# Substitutions in a minibinder against a CBS domain protein

The target is a CBS domain-containing protein from Cyclobacteriaceae. Its binding site is formed by helices and neighbouring loops.

Target sequence: MVKSFQGVRVVETKKNEAALTVGACMSTKLITFRPEDPVLKVVEVFAQKKISGAPVVDDAGKLIGMISEGDCLQEVIRGKYSNTPQYPSTVENYMTREVRTLQQDMSLFEAAQAFRVEKVRRFPVLSASGQLVGQISISDVIRVFARLQATTW

The starting design, a helical minibinder of 89 residues: SSAEEKAEAKEVGKEIMPILKKAMKKLQKALKKAKKKGKPELAVETEQAMFLVELFIQQAEDPEDPPEQLEEENELLEEATEDIERKAQ

The predicted pose of the binder on its target:
């Protein structure tokens, strides 16, 4: 414990700063998809679970992409206007393959920079060992920040 | 979830956008004061709040959250901004 910085209030400040890591903000109950999954399944799960994006993993559980509600919707709209055949309608055909990830011990400050630069709504989160451990959205960050404000006086 | 809820969320996003941009200006001023007065912990808190406001501006432009949650989050960010302004005085 480092006590020499701001006395007794430093403990409260350090607790609040620790709560502002990616790991503290992220969703850990992941819904994931496989590259061969039908896009219709994705649309149904997004509606049922009220989510708009999810990681795509291979047989080993390795992150290989992300798929979003926008990805699914854009392909439906494109097919409707371009008279494109509506097959194959699998996740791998619509997913984003080059996915930036965050690490769970990354600070909120670093995560905010990543959101700003990449202009994405969510990131998959990896552990130090490279395992997929979560997903974080802007809303996750705001809810944690709001909770921290409610507990300070 | 339905198109109606998403349309309402977009209208709320438009309504809070000027409030969020005003909060950003207030935080930028508070950051300058905190640095000038040698308050490094307040400067860090202010930069964190600025990043959160910037992220929320992105979401408000095409929101995923329900309209009620957007309003609540905006109120929380306004309160945090006012607290930081007071500490920076």
């Amino acid at each position: 414990m480092v006590k020499s910085f701001q006395g007794v209030r430093v403990v409260e400040t350090k607790k609040n700063e620790a709560a502002l890591t990616v790991g503290a903000c992220m969703s850990t109950k992941l819904i994931t998809f496989r590259p061969e999954d039908p896009v219709l399944k994705v649309v149904e799960v997004f509606a049922q679970k009220k989510i708009s994006g999810a990681p795509v993993v291979d047989d080993a559980g390795k992150l290989i992409g992300m798929i979003s509600e926008g990805d699914c919707l854009q392909e439906v709209i494109r097919g409707k206007y371009s008279n494109t055949p509506q097959y194959p309608s699998t996740v791998e055909n619509y997913m984003t393959r080059e996915v930036r990830t965050l690490q769970q011990d990354m600070s909120l400050f670093e995560a905010a920079q990543a959101f700003r630069v990449e202009k994405v709504r969510r990131f998959p989160v990896l552990s130090a060992s490279g395992q997929l451990v979560g997903q974080i959205s802007i809303s996750d960050v705001i809810r944690v920040f709001a909770r921290l404000q409610a507990t300070t006086w | 979830s339905s198109a109606e809820e998403k349309a309402e969320a977009k209208e709320v996003g438009k309504e809070i956008m000027p409030i969020l941009k005003k909060a950003m200006k207030k935080l930028q001023k508070a950051l300058k004061k905190a640095k000038k007065k040698g308050k490094p912990e307040l400067a860090v808190e202010t930069e964190q709040a600025m990043f959160l406001v910037e992220l929320f501006i992105q979401q408000a432009e095409d929101p995923e959250d329900p309209p009620e949650q957007l309003e609540e989050e905006n109120e929380l960010l306004e309160e945090a901004t006012e607290d930081i302004e007071r500490k920076a005085q």

Every structure here, and every gain, loss or tie, is computed rather than measured. Each trial modifies the reference, meaning the best design so far, and is compared with it.

## Trial 1: F51H

Binder F51 lies in helix 2, and its contacts are unknown because the starting design cannot be placed reliably on the target. Would F51H lose grip?

Yes, its grip is predicted to loosen. The variant has no reliable placement either, so contacts cannot explain the result, though histidine may be too polar here.

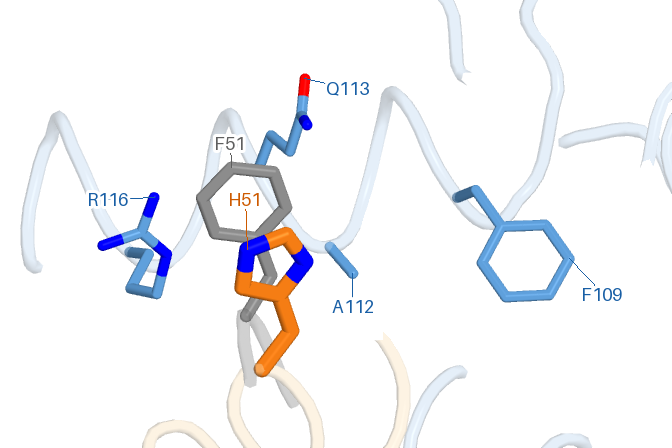
F51H, with the old side chain in gray, the new one in orange, and target F109, A112, Q113 and R116 in blue. Only one of the repeated predictions is pictured each time, with dashes for its possible hydrogen bonds; the description keeps to bonds found in a majority of the models.

## Trial 2: Q58K+L76K

Binder Q58 in helix 2 and L76 in helix 3 likewise have no established partners. Are lysines here expected to enhance or reduce affinity?

They are expected to do neither, and the reference stays. Binder K58 rests against target I138 and binder K76 grazes target A146, with no evident net benefit.

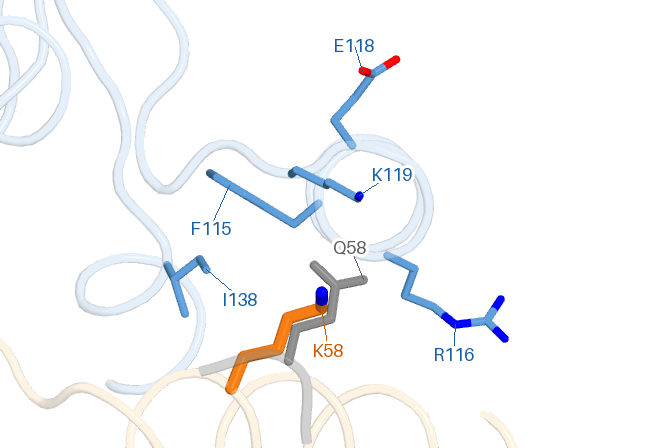
Q58K beside target F115, R116, K119 and I138.

## Trial 3: A49K

Binder A49 is a small helix 2 residue whose contacts are also uncertain. Is A49K expected to increase affinity?

Yes, an increase is expected, and this variant becomes the reference. It now has a credible placement, with K49 just reaching target F145. So light a contact does not explain the gain by itself.

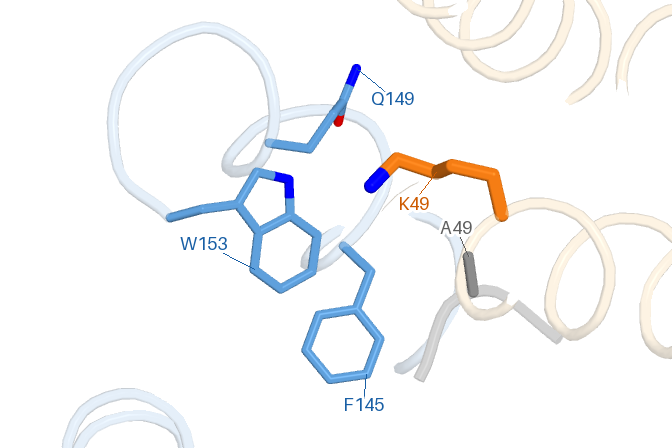
A49K with target F145, Q149 and W153.

## Trial 4: Q48M+F51M

In binder helix 2, Q48 lies against target F109 and W153, and F51 against target Q113 and R116. Would Q48M+F51M be preferred over the reference?

Yes, it is predicted to bind better, and both substitutions are carried forward. M48 meets target F145 and W153, while M51 meets target F109, A112 and Q113. Binder V44, E45 and L76 also gain contacts. Flexible, nonpolar methionines plausibly suit this aromatic patch, but neither can be credited alone.

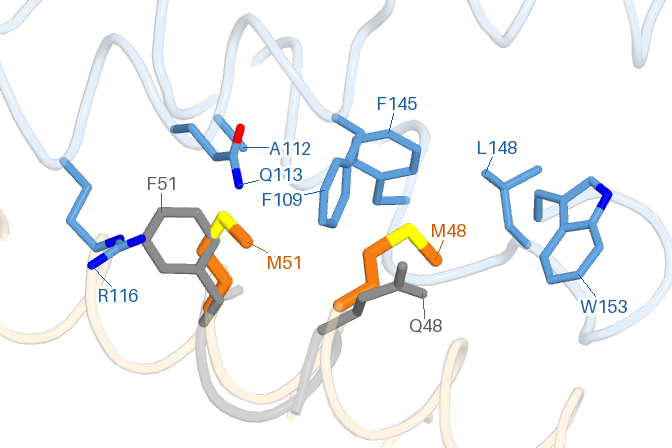
Q48M+F51M among target F109, A112, Q113, F145 and W153.

## Trial 5: F56Y

Binder F56 in helix 2 leans on target I142. Would F56Y weaken the binder's hold?

Yes, the modelled hold loosens. Y56 still meets target I142, but binder M51, E64 and L76 lose packing with target F109, S52 and R143, respectively. The added hydroxyl may be hard to accommodate beside a nonpolar partner.

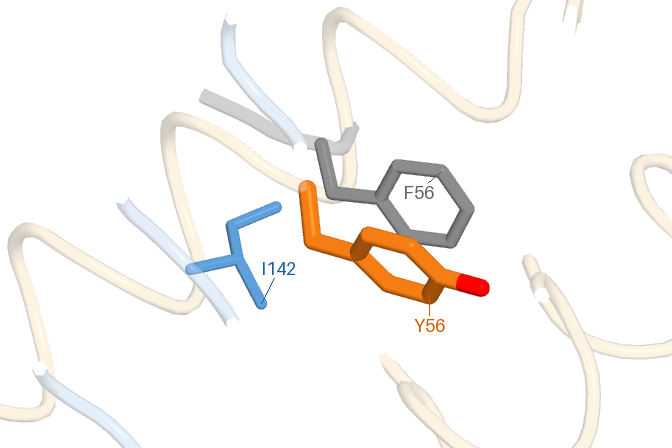
F56Y next to target I142.

## Trial 6: E64L+D83L

Binder loop residue E64 hydrogen-bonds to target S52 and forms salt bridges with target R121 and R122. Binder D83 in helix 3 brushes target Q149. Should E64L+D83L enhance or reduce affinity?

It is expected to reduce it. L64 retains only packing against target R121, while L83 remains marginal. Losing the acid beside two arginines is the likely cost, though the pair does not isolate it.

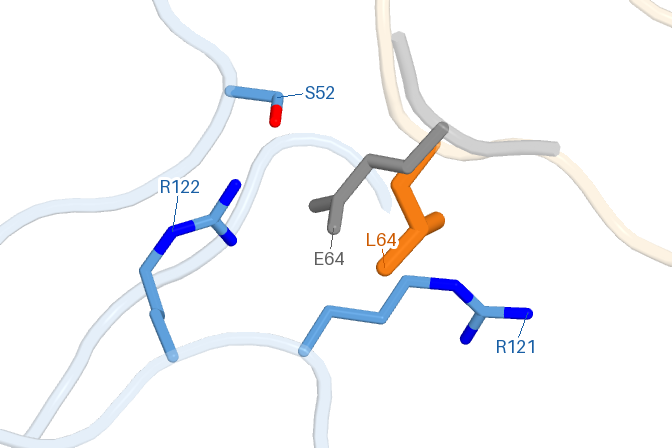
E64L with target S52, R121 and R122.

## Trial 7: L55Y

Binder L55 in helix 2 nestles against target A112, F115 and R116. Is L55Y expected to raise affinity?

No, a large decrease is expected, and the binder no longer settles into a dependable position. Tyrosine may force a polar hydroxyl into largely nonpolar surroundings.

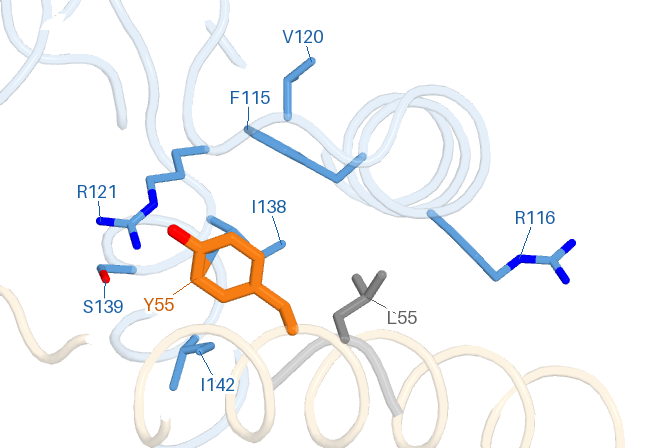
L55Y among target F115, R116, I138 and I142.

## Trial 8: Q58D+A80Y

Binder Q58 skims target K119, and binder A80 in helix 3 sits against target A146. Would Q58D+A80Y engage the target better than the reference?

No, the reference is predicted to bind better. D58 lightly touches target K119 and R121, and Y80 hydrogen-bonds to the backbone of target F145 and A146. However, the binder shifts, and its V44 and E45 lose packing. New bonds may not repay that displacement.

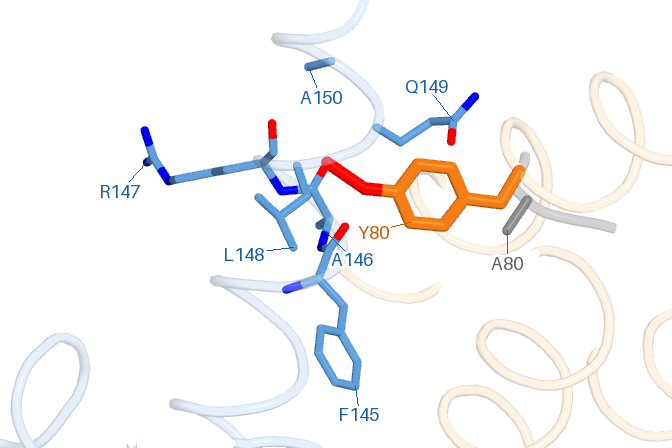
A80Y beside target F145, A146 and Q149.

## Trial 9: L76I

Binder L76 lies along target R143. If the L76I variant were made, would it lose grip?

Yes, a looser grip is predicted. I76 meets target A146 instead, while binder E45 and K49 lose packing. Isoleucine branches closer to the backbone than leucine, which may alter how the helices seat.

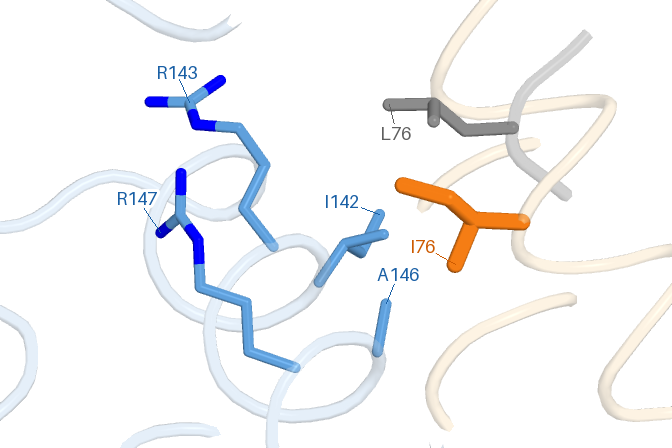
L76I with target I142, R143, A146 and R147.

## Trial 10: Q69F

Binder Q69 in helix 3 hydrogen-bonds to target S139. Is Q69F expected to be affinity-enhancing or affinity-reducing?

It is expected to be strongly reducing, and no trustworthy arrangement of the complex remains. Phenylalanine cannot replace the hydrogen bond, and its ring probably fits this polar spot poorly.

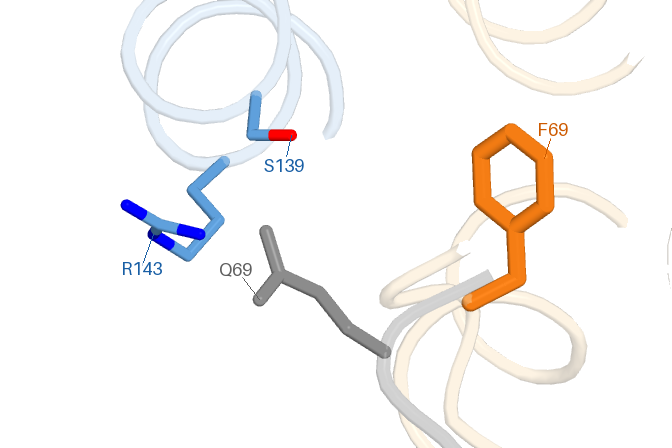
Q69F laid onto the earlier design's pose, near target S139 and R143.

## Trial 11: L42F

Binder L42 in helix 2 has no consistent contact with the target. Should L42F increase affinity?

No change is expected, so leucine stays. F42 also lacks a steady partner, but the binder shifts. Its F56 and L76 gain packing while its V44 and E45 lose some, changes that may cancel.

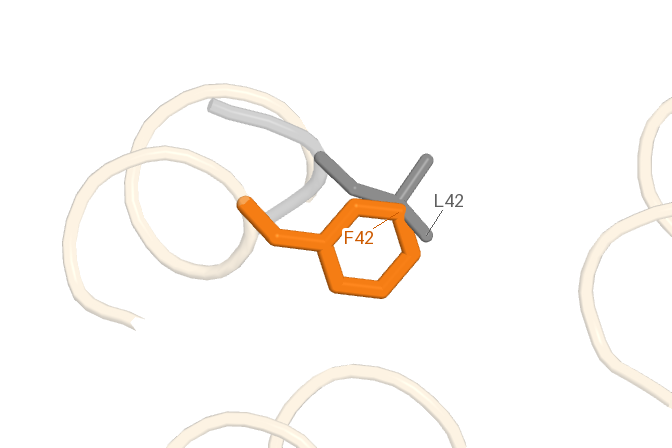
L42F, with the old binder laid onto the new pose and no target residue near enough to draw.

## Trial 12: L52I+Q59W

In binder helix 2, L52 contacts target F145 and Q59 contacts target I138. Would L52I+Q59W be preferred over the reference?

No, the reference is predicted to bind far better, and the variant's placement is uncertain. Either isoleucine's branching or tryptophan's bulk could disrupt the fit, and this trial cannot separate them.

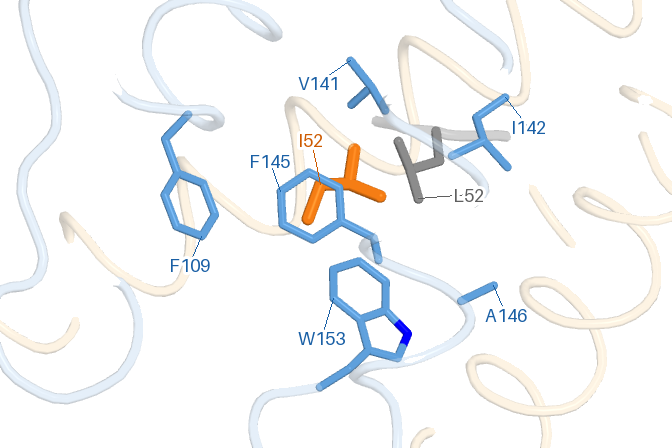
L52I among target V141, I142, F145 and A146.

## Trial 13: E64P

Binder E64 links its loop to target S52, R121 and R122. Would E64P loosen the grip?

Yes, the computed grip loosens sharply, leaving no reliable binding geometry. Like leucine, proline removes the negative charge, and it may also bend the loop unfavorably.

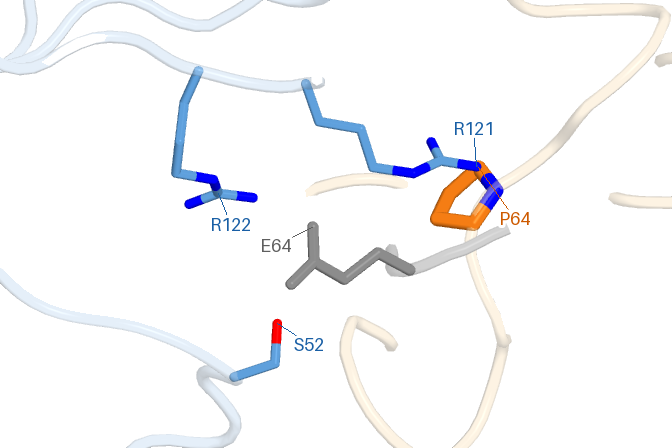
E64P beside target S52, R121 and R122.

## Trial 14: S2N

Binder S2, at the start of helix 1, grazes target E69. Is S2N expected to enhance or reduce affinity?

Neither is expected, and the reference stands. N2 brushes target A47, and binder E45 loses packing with target A150. Position 2 seems too peripheral for this polar exchange to matter.

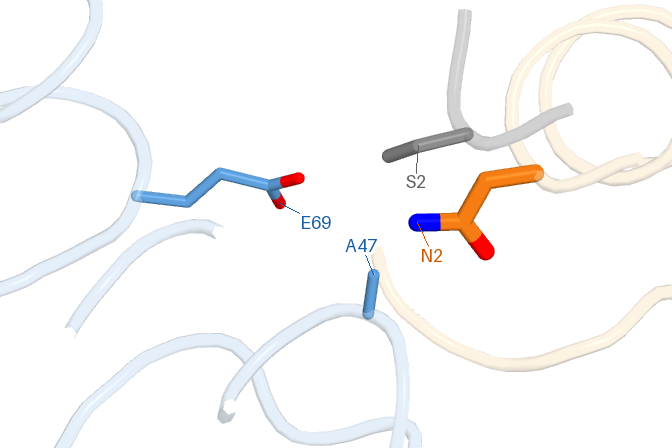
S2N with target A47 and E69.

## Trial 15: L55W

Binder L55 contacts target A112, F115 and R116. Is the much larger side chain of L55W expected to increase affinity?

No, affinity is expected to stay about level, and leucine is retained. W55 additionally reaches target I138 and V141, but binder M51 loses target F109 and A112, perhaps an even trade. Since tryptophan is tolerated, size alone is unlikely to explain the tyrosine result.

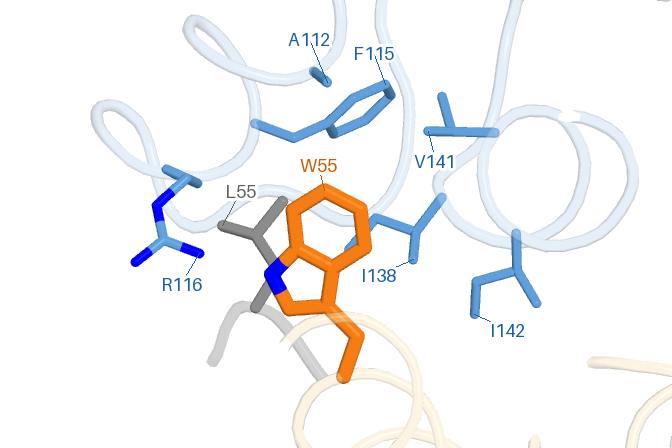
L55W among target A112, F115, R116, I138 and V141.

## Trial 16: F56A

The ring of binder F56 rests on target I142. Would F56A, which removes it, be preferred over the reference?

Yes, it is predicted to bind better and becomes the reference. A56 scarcely reaches target I142, and binder Q59 gains a hydrogen bond to target S139 as binder D65 loses one. Together with F56Y, this suggests that bulk here hinders seating.

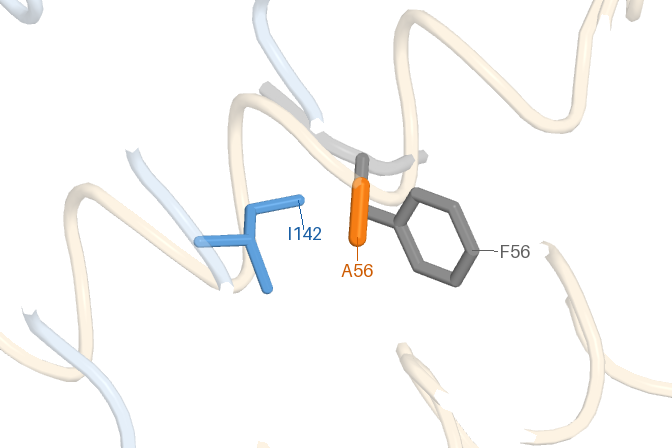
F56A next to target I142.

## Trial 17: L52A

Binder L52 presses against target V141, F145 and A146. Would L52A lose grip?

No, its grip is predicted to tighten, and the substitution is kept. A52 retains only target F145, but binder M48 gains target L148, binder M51 gains target F145, and binder K49 hydrogen-bonds to the backbone of target A146. Although binder M51 and L77 also give up contacts, a smaller residue may let its neighbours settle better.

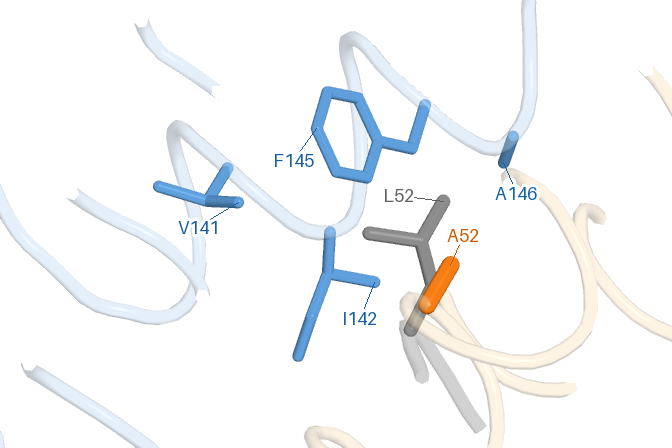
L52A with target V141, I142, F145 and A146.

## Trial 18: E45K

Binder E45 in helix 2 lies against target Q149 and A150, hydrogen-bonding to the latter's backbone. Should E45K enhance or reduce affinity?

It is expected to do neither, so glutamate stays. K45 keeps the packing without the hydrogen bond, suggesting that charge matters little here.

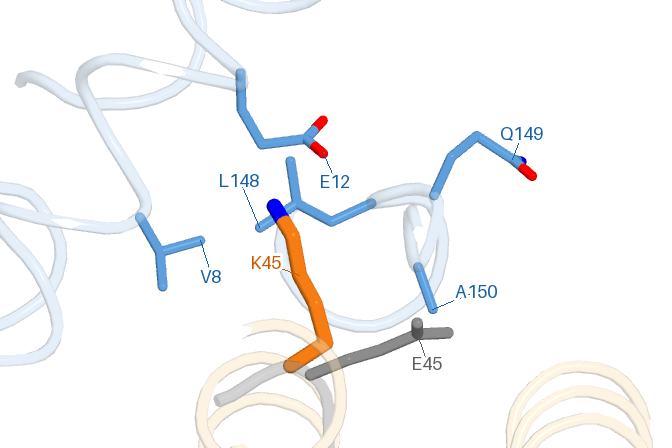
E45K near target L148, Q149 and A150.

## What this target wants from a binder

The best design overall carries Q48M+A49K+F51M+L52A+F56A and is predicted to bind far better than the start.

Its sequence: SSAEEKAEAKEVGKEIMPILKKAMKKLQKALKKAKKKGKPELAVETEMKMMAVELAIQQAEDPEDPPEQLEEENELLEEATEDIERKAQ

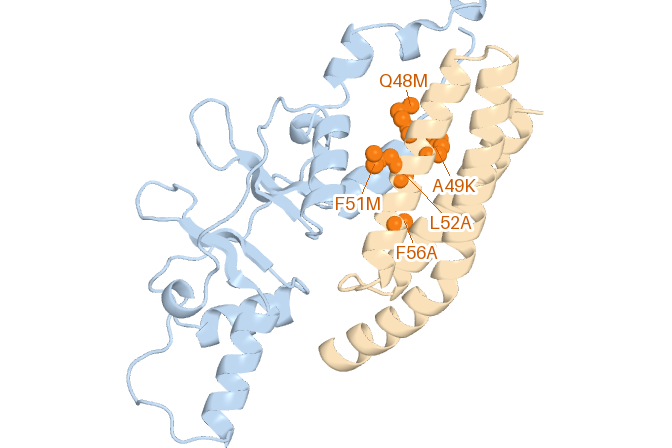
The final complex, with the target in pale blue, the binder in pale orange, and side chains that differ from the start as orange spheres.

The predictions favor a nonpolar face on binder helix 2. Its M48 covers target F109 and L148, its M51 meets target A112, R116 and F145, and its L55 sits among target F115, I138, V141 and I142. Small alanines are favored at binder positions 52 and 56, and lysine at 49, where it hydrogen-bonds to the backbone of target F145, A146 and L148.

Around this core, the predictions favor polar partners. Binder Q59, Q69 and E73 hydrogen-bond to target S139. Binder E54 forms a salt bridge with target R116, as binder E72 and E73 do with target R143. Glutamate is preferred at binder position 64, although in the final complex it only packs against target R121, and leucine is preferred to isoleucine at 76.

The predictions argue against histidine at binder position 51, tyrosine at 55 or 56, proline at 64 and phenylalanine at 69, as well as the pairs E64L+D83L, Q58D+A80Y and L52I+Q59W. They favor side chains that leave their neighbours room to fit over bulk that merely adds local contacts.